A tryptophan near the C-terminus of the target, 3-isopropylmalate dehydratase small subunit 2 from Methanopyrus kandleri, marks one end of this binding site. Beside it lies a hydrophobic patch, and beyond that a more polar helix bearing arginines and asparagines.

Target sequence: MRWSGRAHVFGDDVDTDQIIPGRCLRRVSYDELGRYAMTGADPEFPEKVREGDVIVAGKNFGCGSSREQAVMALQQAGVACVVARSFARIFYRNAINRGLPTVEAEEDPTEVVEDGNRVTVDLDELVLRAGSEEVPLREPPEFALQAWREGGLLELVKKNPDKPPWRD

Starting minibinder, 89 residues: GLFNFSKKFIKLLAYFGFLDVAVELKKAGFSDEEILEVFKWWLKNLEPSTYKKVKNLSAEEMVKFFEGDPEIKEFLNSDDFDLDDFDDD

Folding the sequences together gives this model.
Amino acid sequence: MRWSGRAHVFGDDVDTDQIIPGRCLRRVSYDELGRYAMTGADPEFPEKVREGDVIVAGKNFGCGSSREQAVMALQQAGVACVVARSFARIFYRNAINRGLPTVEAEEDPTEVVEDGNRVTVDLDELVLRAGSEEVPLREPPEFALQAWREGGLLELVKKNPDKPPWRD
Amino acid sequence: GLFNFSKKFIKLLAYFGFLDVAVELKKAGFSDEEILEVFKWWLKNLEPSTYKKVKNLSAEEMVKFFEGDPEIKEFLNSDDFDLDDFDDD
């Protein structure tokens, strides 16, 4: 798996209110959440982001309350992948379930990648590449890779109806 | 409601980030029993030490088990989660 796009760089502790403001959850239809993605951290993000772009962040991305809509918002905005130093556990599980790649960097990628850089996330080589700079990536668990390849847990579950993996 | 599960079990699915998957599985014709099996398989892959403790439990027995964790207990008893988005009523 490999993605290339513009990097949108954020810091540590980007929480679910920053990813999708709580006021949006009660007033915005589920198919329009992408128009409000990251607006708690950067009000201009929905206008800047393009399909295939990458979020680059520090520690604990997706912290705070459980909000499956946070992952939905990022996907609808066209974010192909999030590379962070680390992820909050609930956000990481939500991203696996919805098929949004969430890749841990072995070093803080925000110290290397500048906002607006064109980057490549390469899971075969396990690197985040920005020009001549590379950041090593932690190998994702096999289950995460399977879910990301299928576009989410629902698609993974439906793939083999004759030999369902939950009954092995 | 969409499920025959208790409200606390539905909140438990939400705590684990599995509720949206469970809703889509139900819409695709999965029974509540089958959805519970998929949830346990999901736990096996993502939370294997937890899976070992709950693999033989019913949905209601899982609620009782997880209420032993203060963080989860607080979440299950909170009014902050809106379950009405998953009801067709």

The interfaces here are computer models, and every effect on binding is predicted by scoring them, with nothing measured. Each candidate is built on the best design so far, called the parent.

The first candidate combines E37Y and W41V in binder helix 3, and predicted affinity decreases sharply. In the parent, E37 forms a salt bridge with target R167, while W41 lies against target F143, L153, L156, V157, P165 and W166. The candidate cannot be placed reliably on the target. Valine probably cannot cover the surface that an indole ring does, although the lost charge may also matter.

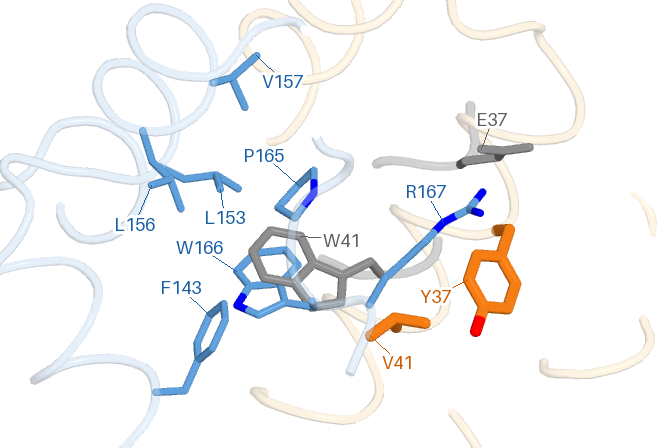
W41V and E37Y, with old side chains gray, new ones orange and target residues, including F143, W166 and R167, blue. Throughout, dashed lines are the polar contacts of just the one model drawn; the text counts only contacts that most of the models share.

W41I on its own also ranks worse than the starting design. No dependable pose emerges, but this time position 41 is isolated. Isoleucine is hydrophobic too, so the patch around target W166 seems to need the breadth of tryptophan as well.

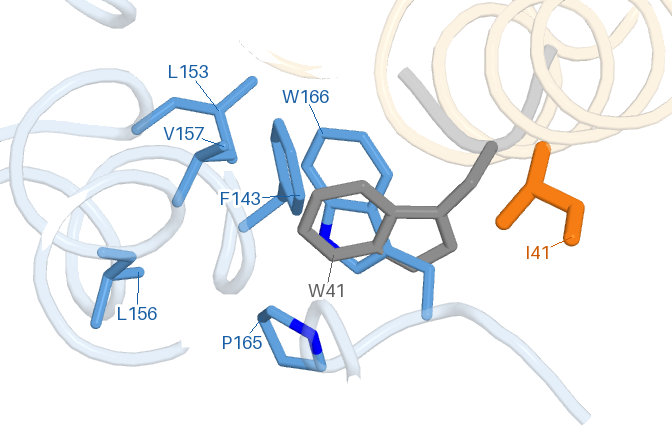
W41I beside target F143, L153, L156, V157, P165 and W166.

Pairing A28Q with W42H is predicted to be neutral, and the parent stays. Binder W42, in helix 3, hydrogen-bonds to target N97 and also touches R93, F143 and L153. Histidine keeps the hydrogen bond and the L153 contact, suggesting that a ring nitrogen matters more here than bulk. In helix 2, Q28 only grazes target K158.

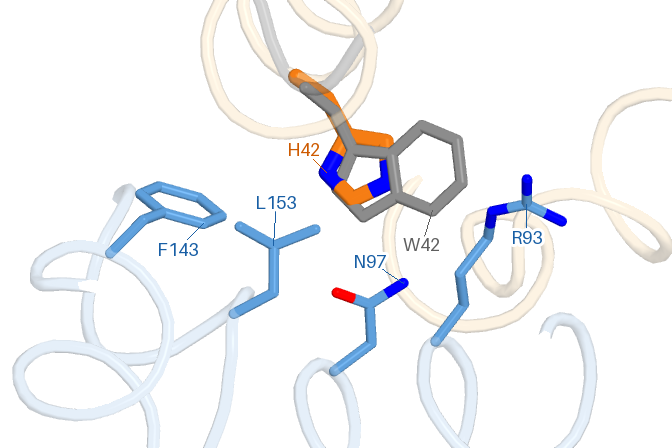
W42H with target R93, N97, F143 and L153.

With F18M and F75Y, the candidate scores above the parent, and both replacements carry forward. Loop residue 18 rests on target L153 before and after, and position 75 in helix 6 has no consistent target contact. The contacts do not explain the gain, and neither replacement can claim it alone.

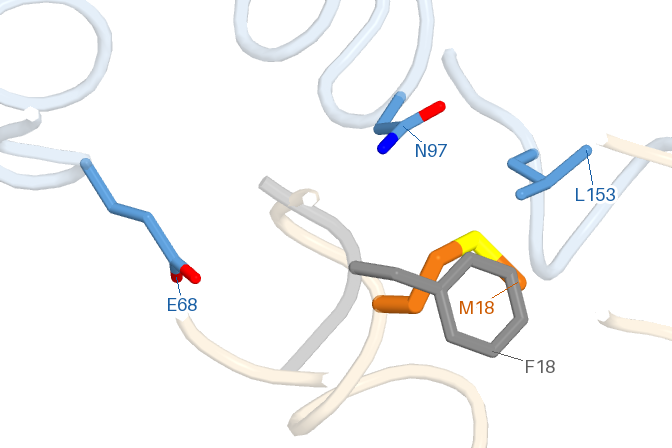
F18M near target E68, N97 and L153.

G17H plus E47H gives a far poorer predicted binder. Both are loop positions: the G17 backbone hydrogen-bonds to target N97, and E47 forms salt bridges with target R89 and R93. Histidine could crowd the first site and would remove the negative charge from the second, but without a trustworthy pose both explanations remain guesses.

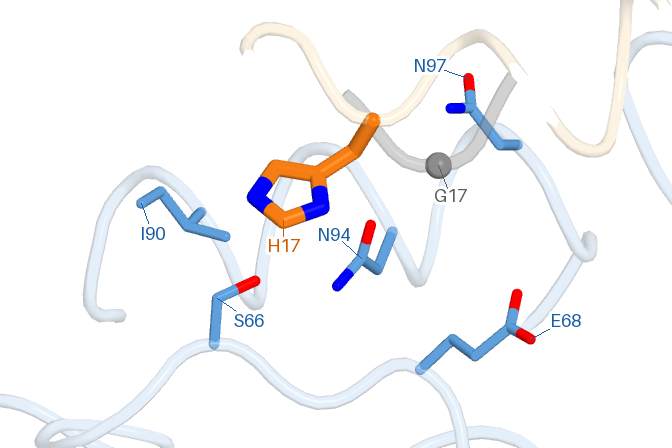
G17H among target S66, E68, I90, N94 and N97.

G17S scores level with the parent and is not kept. Serine preserves the backbone bond to target N97, hydrogen-bonds to the I90 backbone and touches R93 and N94. Meanwhile binder Y15 and F16 lose their packing against target I90 and R93, which may cancel the benefit.

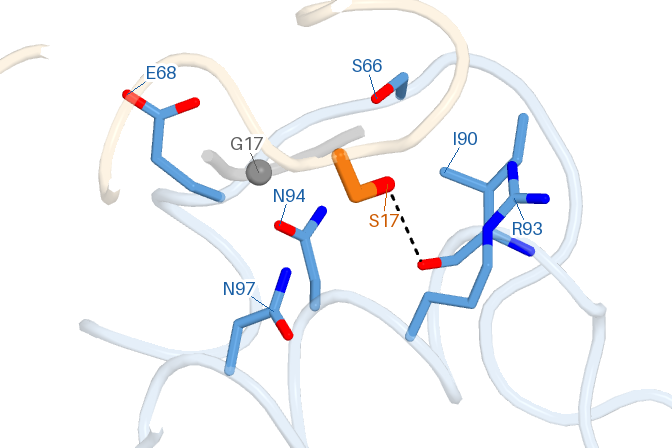
G17S with target I90, R93, N94 and N97.

Predicted affinity decreases when V21L and L25W are made together in helix 2. L21 extends beyond target L153 to N97 and L154, but W25 keeps only V157 of its former partners L154 and V157. Binder W42 also loses target L153. This helix face may have little room for extra bulk.

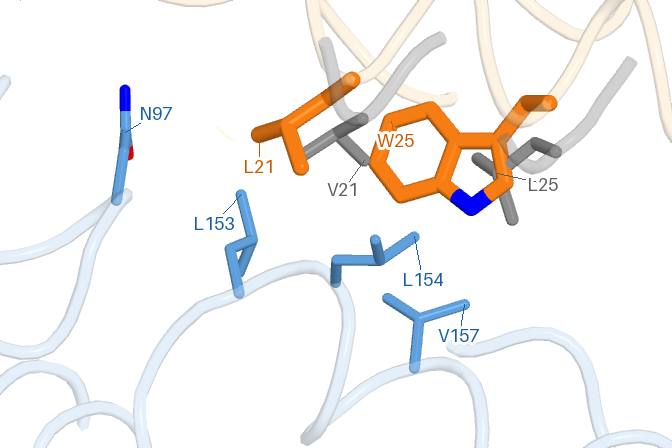
V21L and L25W facing target N97, L153, L154 and V157.

G17P ranks far better and becomes the parent. Proline retains the backbone hydrogen bond to target N97 and adds packing against I90 and R93, while the backbone of neighboring binder F16 gains a hydrogen bond to R93. A plausible reading is that the ring supplies a compact nonpolar surface and stiffens the loop in a useful shape, which neither glycine nor serine would do.

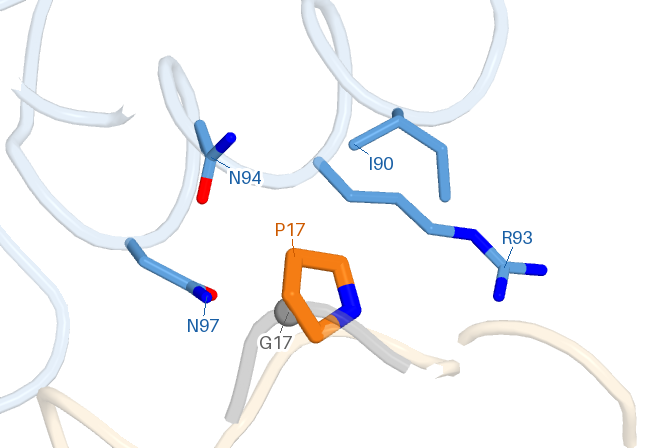
G17P with target I90, R93, N94 and N97, the old binder superimposed on the new pose.

Next, M18F increases predicted affinity slightly and is retained. The restored phenylalanine only brushes target L153, where methionine sits more snugly, but binder W42 picks up contact with that leucine. The benefit may therefore be indirect, and methionine is evidently dispensable in this version of the loop.

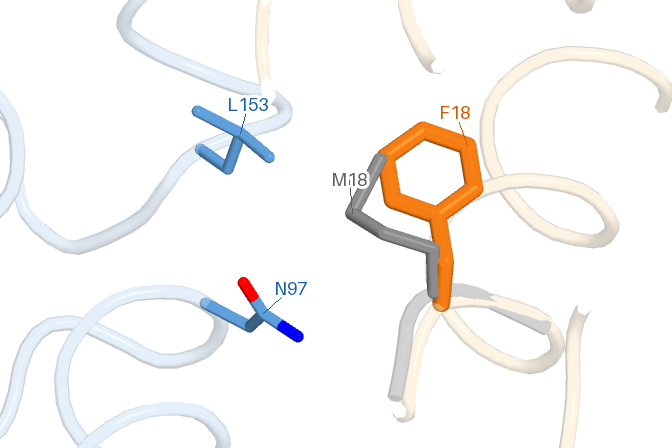
M18F next to target N97 and L153.

The combination of F18M and W42F is predicted to be strongly deleterious. No reliable pose is found. Since F18M merely undoes the last small gain, most of the drop points to W42F. Phenylalanine cannot make the side-chain hydrogen bond to target N97 that both tryptophan and histidine provide, a likely reason for the difference.

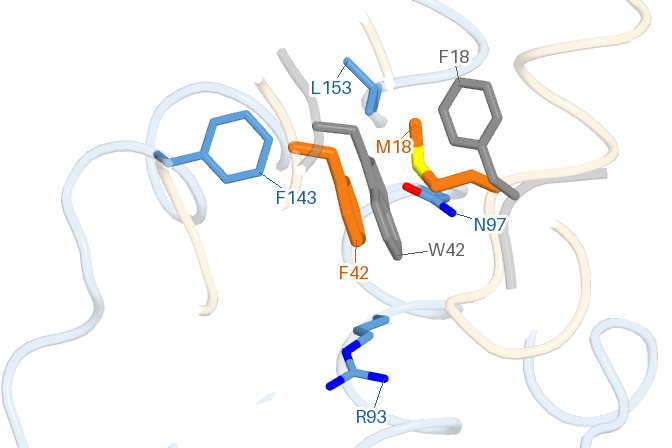
W42F and F18M with target R93, N97, F143 and L153.

A candidate carrying F16L and W41K scores far below the parent. L16, in helix 1, keeps the backbone bond to target R93, whereas K41 touches only W166 out of the whole hydrophobic patch. The binder shifts, and its P17 loses target I90 and R93. Placing a charged, flexible side chain on that patch is the likelier cause, in line with the other replacements at 41, though F16L may contribute.

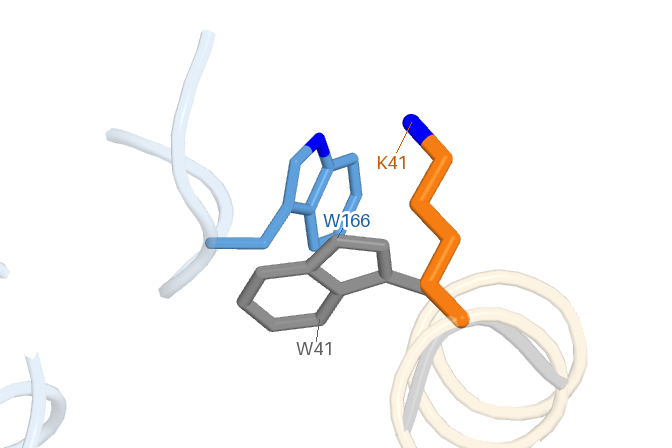
W41K beside target W166, with the old binder overlaid on the new pose.

P17G with E37D ranks far worse. Glycine still bonds to target N97 through its backbone but gives up the packing on I90 and R93. The shorter D37 touches target W166 without forming the salt bridge to R167. Removing proline could account for much of the loss, so the cost of shortening the acid is uncertain.

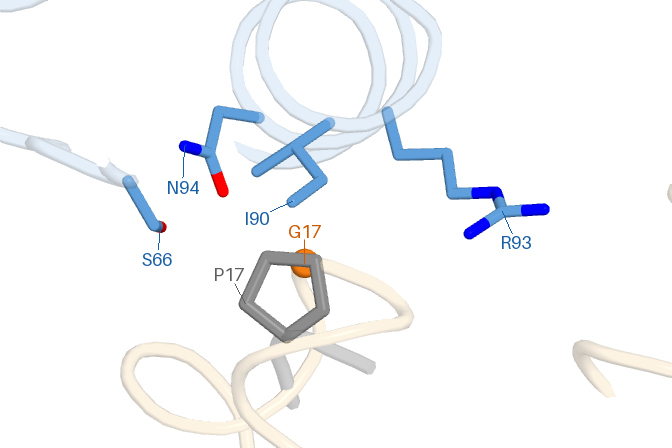
P17G near target S66, I90, R93 and N94.

V38I and L57K together make a slightly better predicted binder, and both are adopted. In helix 3, isoleucine keeps valine's contact with target W166 and also reaches V157, while binder F30 gains target K158. Loop position 57 has no steady partner on the target either way. An extra methylene filling a small gap is plausible, but the two replacements are not tested separately.

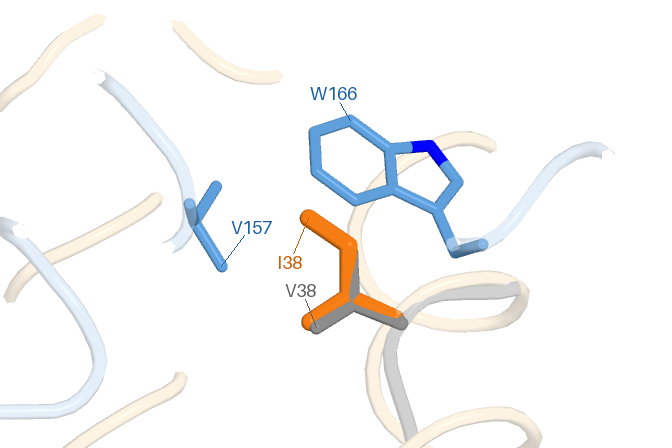
V38I against target V157 and W166.

E34Q leaves predicted affinity essentially unchanged, so the parent stands. This helix 3 residue goes from a salt bridge with target R167 to a glancing contact. Binder E37 also pairs with R167, perhaps making E34 redundant, although new contacts from binder D85 and F86 to target R26 could mask a cost.

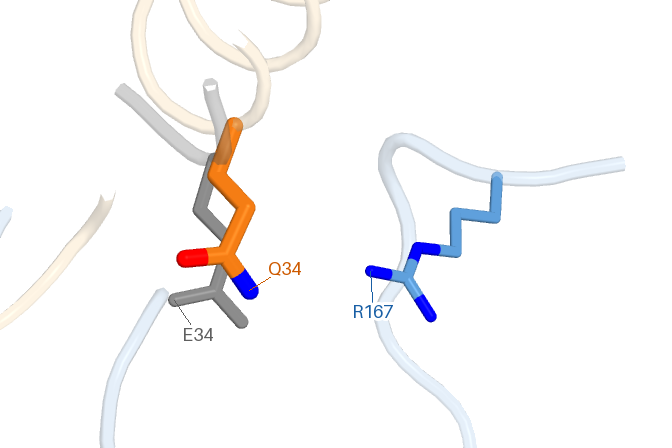
E34Q alongside target R167.

Introducing P17W and L46I causes a large decrease in predicted affinity. W17 lies on target L153, abandoning proline's contacts with I90 and R93 and the backbone bond to N97. In helix 3, I46 keeps target R93 and F143 and adds I96. That makes an oversized residue 17 the more likely explanation.

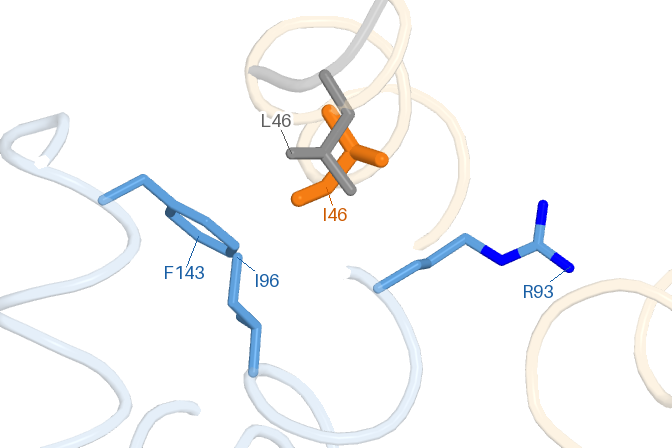
L46I with target R93, I96 and F143.

F18Y is predicted to be neutral and is not carried forward. Tyrosine touches target L153 more lightly than phenylalanine does in this parent, and binder W41 loses target V157. The added hydroxyl finds no evident partner on the target.

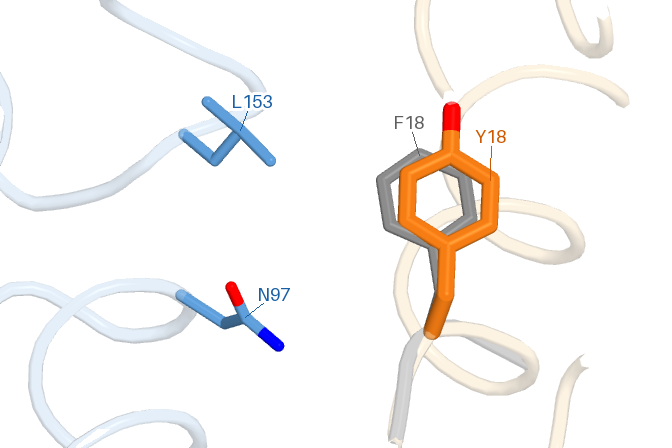
F18Y near target N97 and L153.

The best design overall is the candidate that introduces V38I and L57K. It also carries G17P and F75Y, has the original F18 restored, and ranks far better than the start, with a confidently modelled interface.

Final sequence: GLFNFSKKFIKLLAYFPFLDVAVELKKAGFSDEEILEIFKWWLKNLEPSTYKKVKNKSAEEMVKFFEGDPEIKEYLNSDDFDLDDFDDD

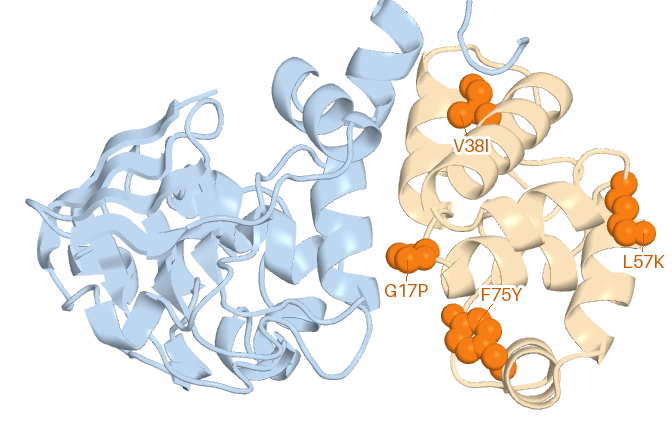
The whole final complex, with the target pale blue, the binder pale orange and side chains that differ from the start as orange spheres.

For this target, the predictions favor a broad aromatic side chain, tryptophan, at binder position 41 to cover the patch containing target F143, L153, V157 and W166. Position 42 does best with a ring that can hydrogen-bond to target N97, either tryptophan or apparently histidine. At 17, proline is preferred, fitting against target I90 and R93 while its backbone bonds to N97.

Around that core, the models favor modest aliphatic residues at binder positions 21, 25 and 38. The best design also keeps glutamates at 37 and 47 opposite the target's arginines, though their separate value is untested, and positions 18 and 34 look more tolerant. The predictions argue against smaller or charged residues at 41 and against removing the hydrogen bond at 42. On the weaker evidence of paired replacements, they also discourage large rings at 17 and enlarging 21 and 25 together.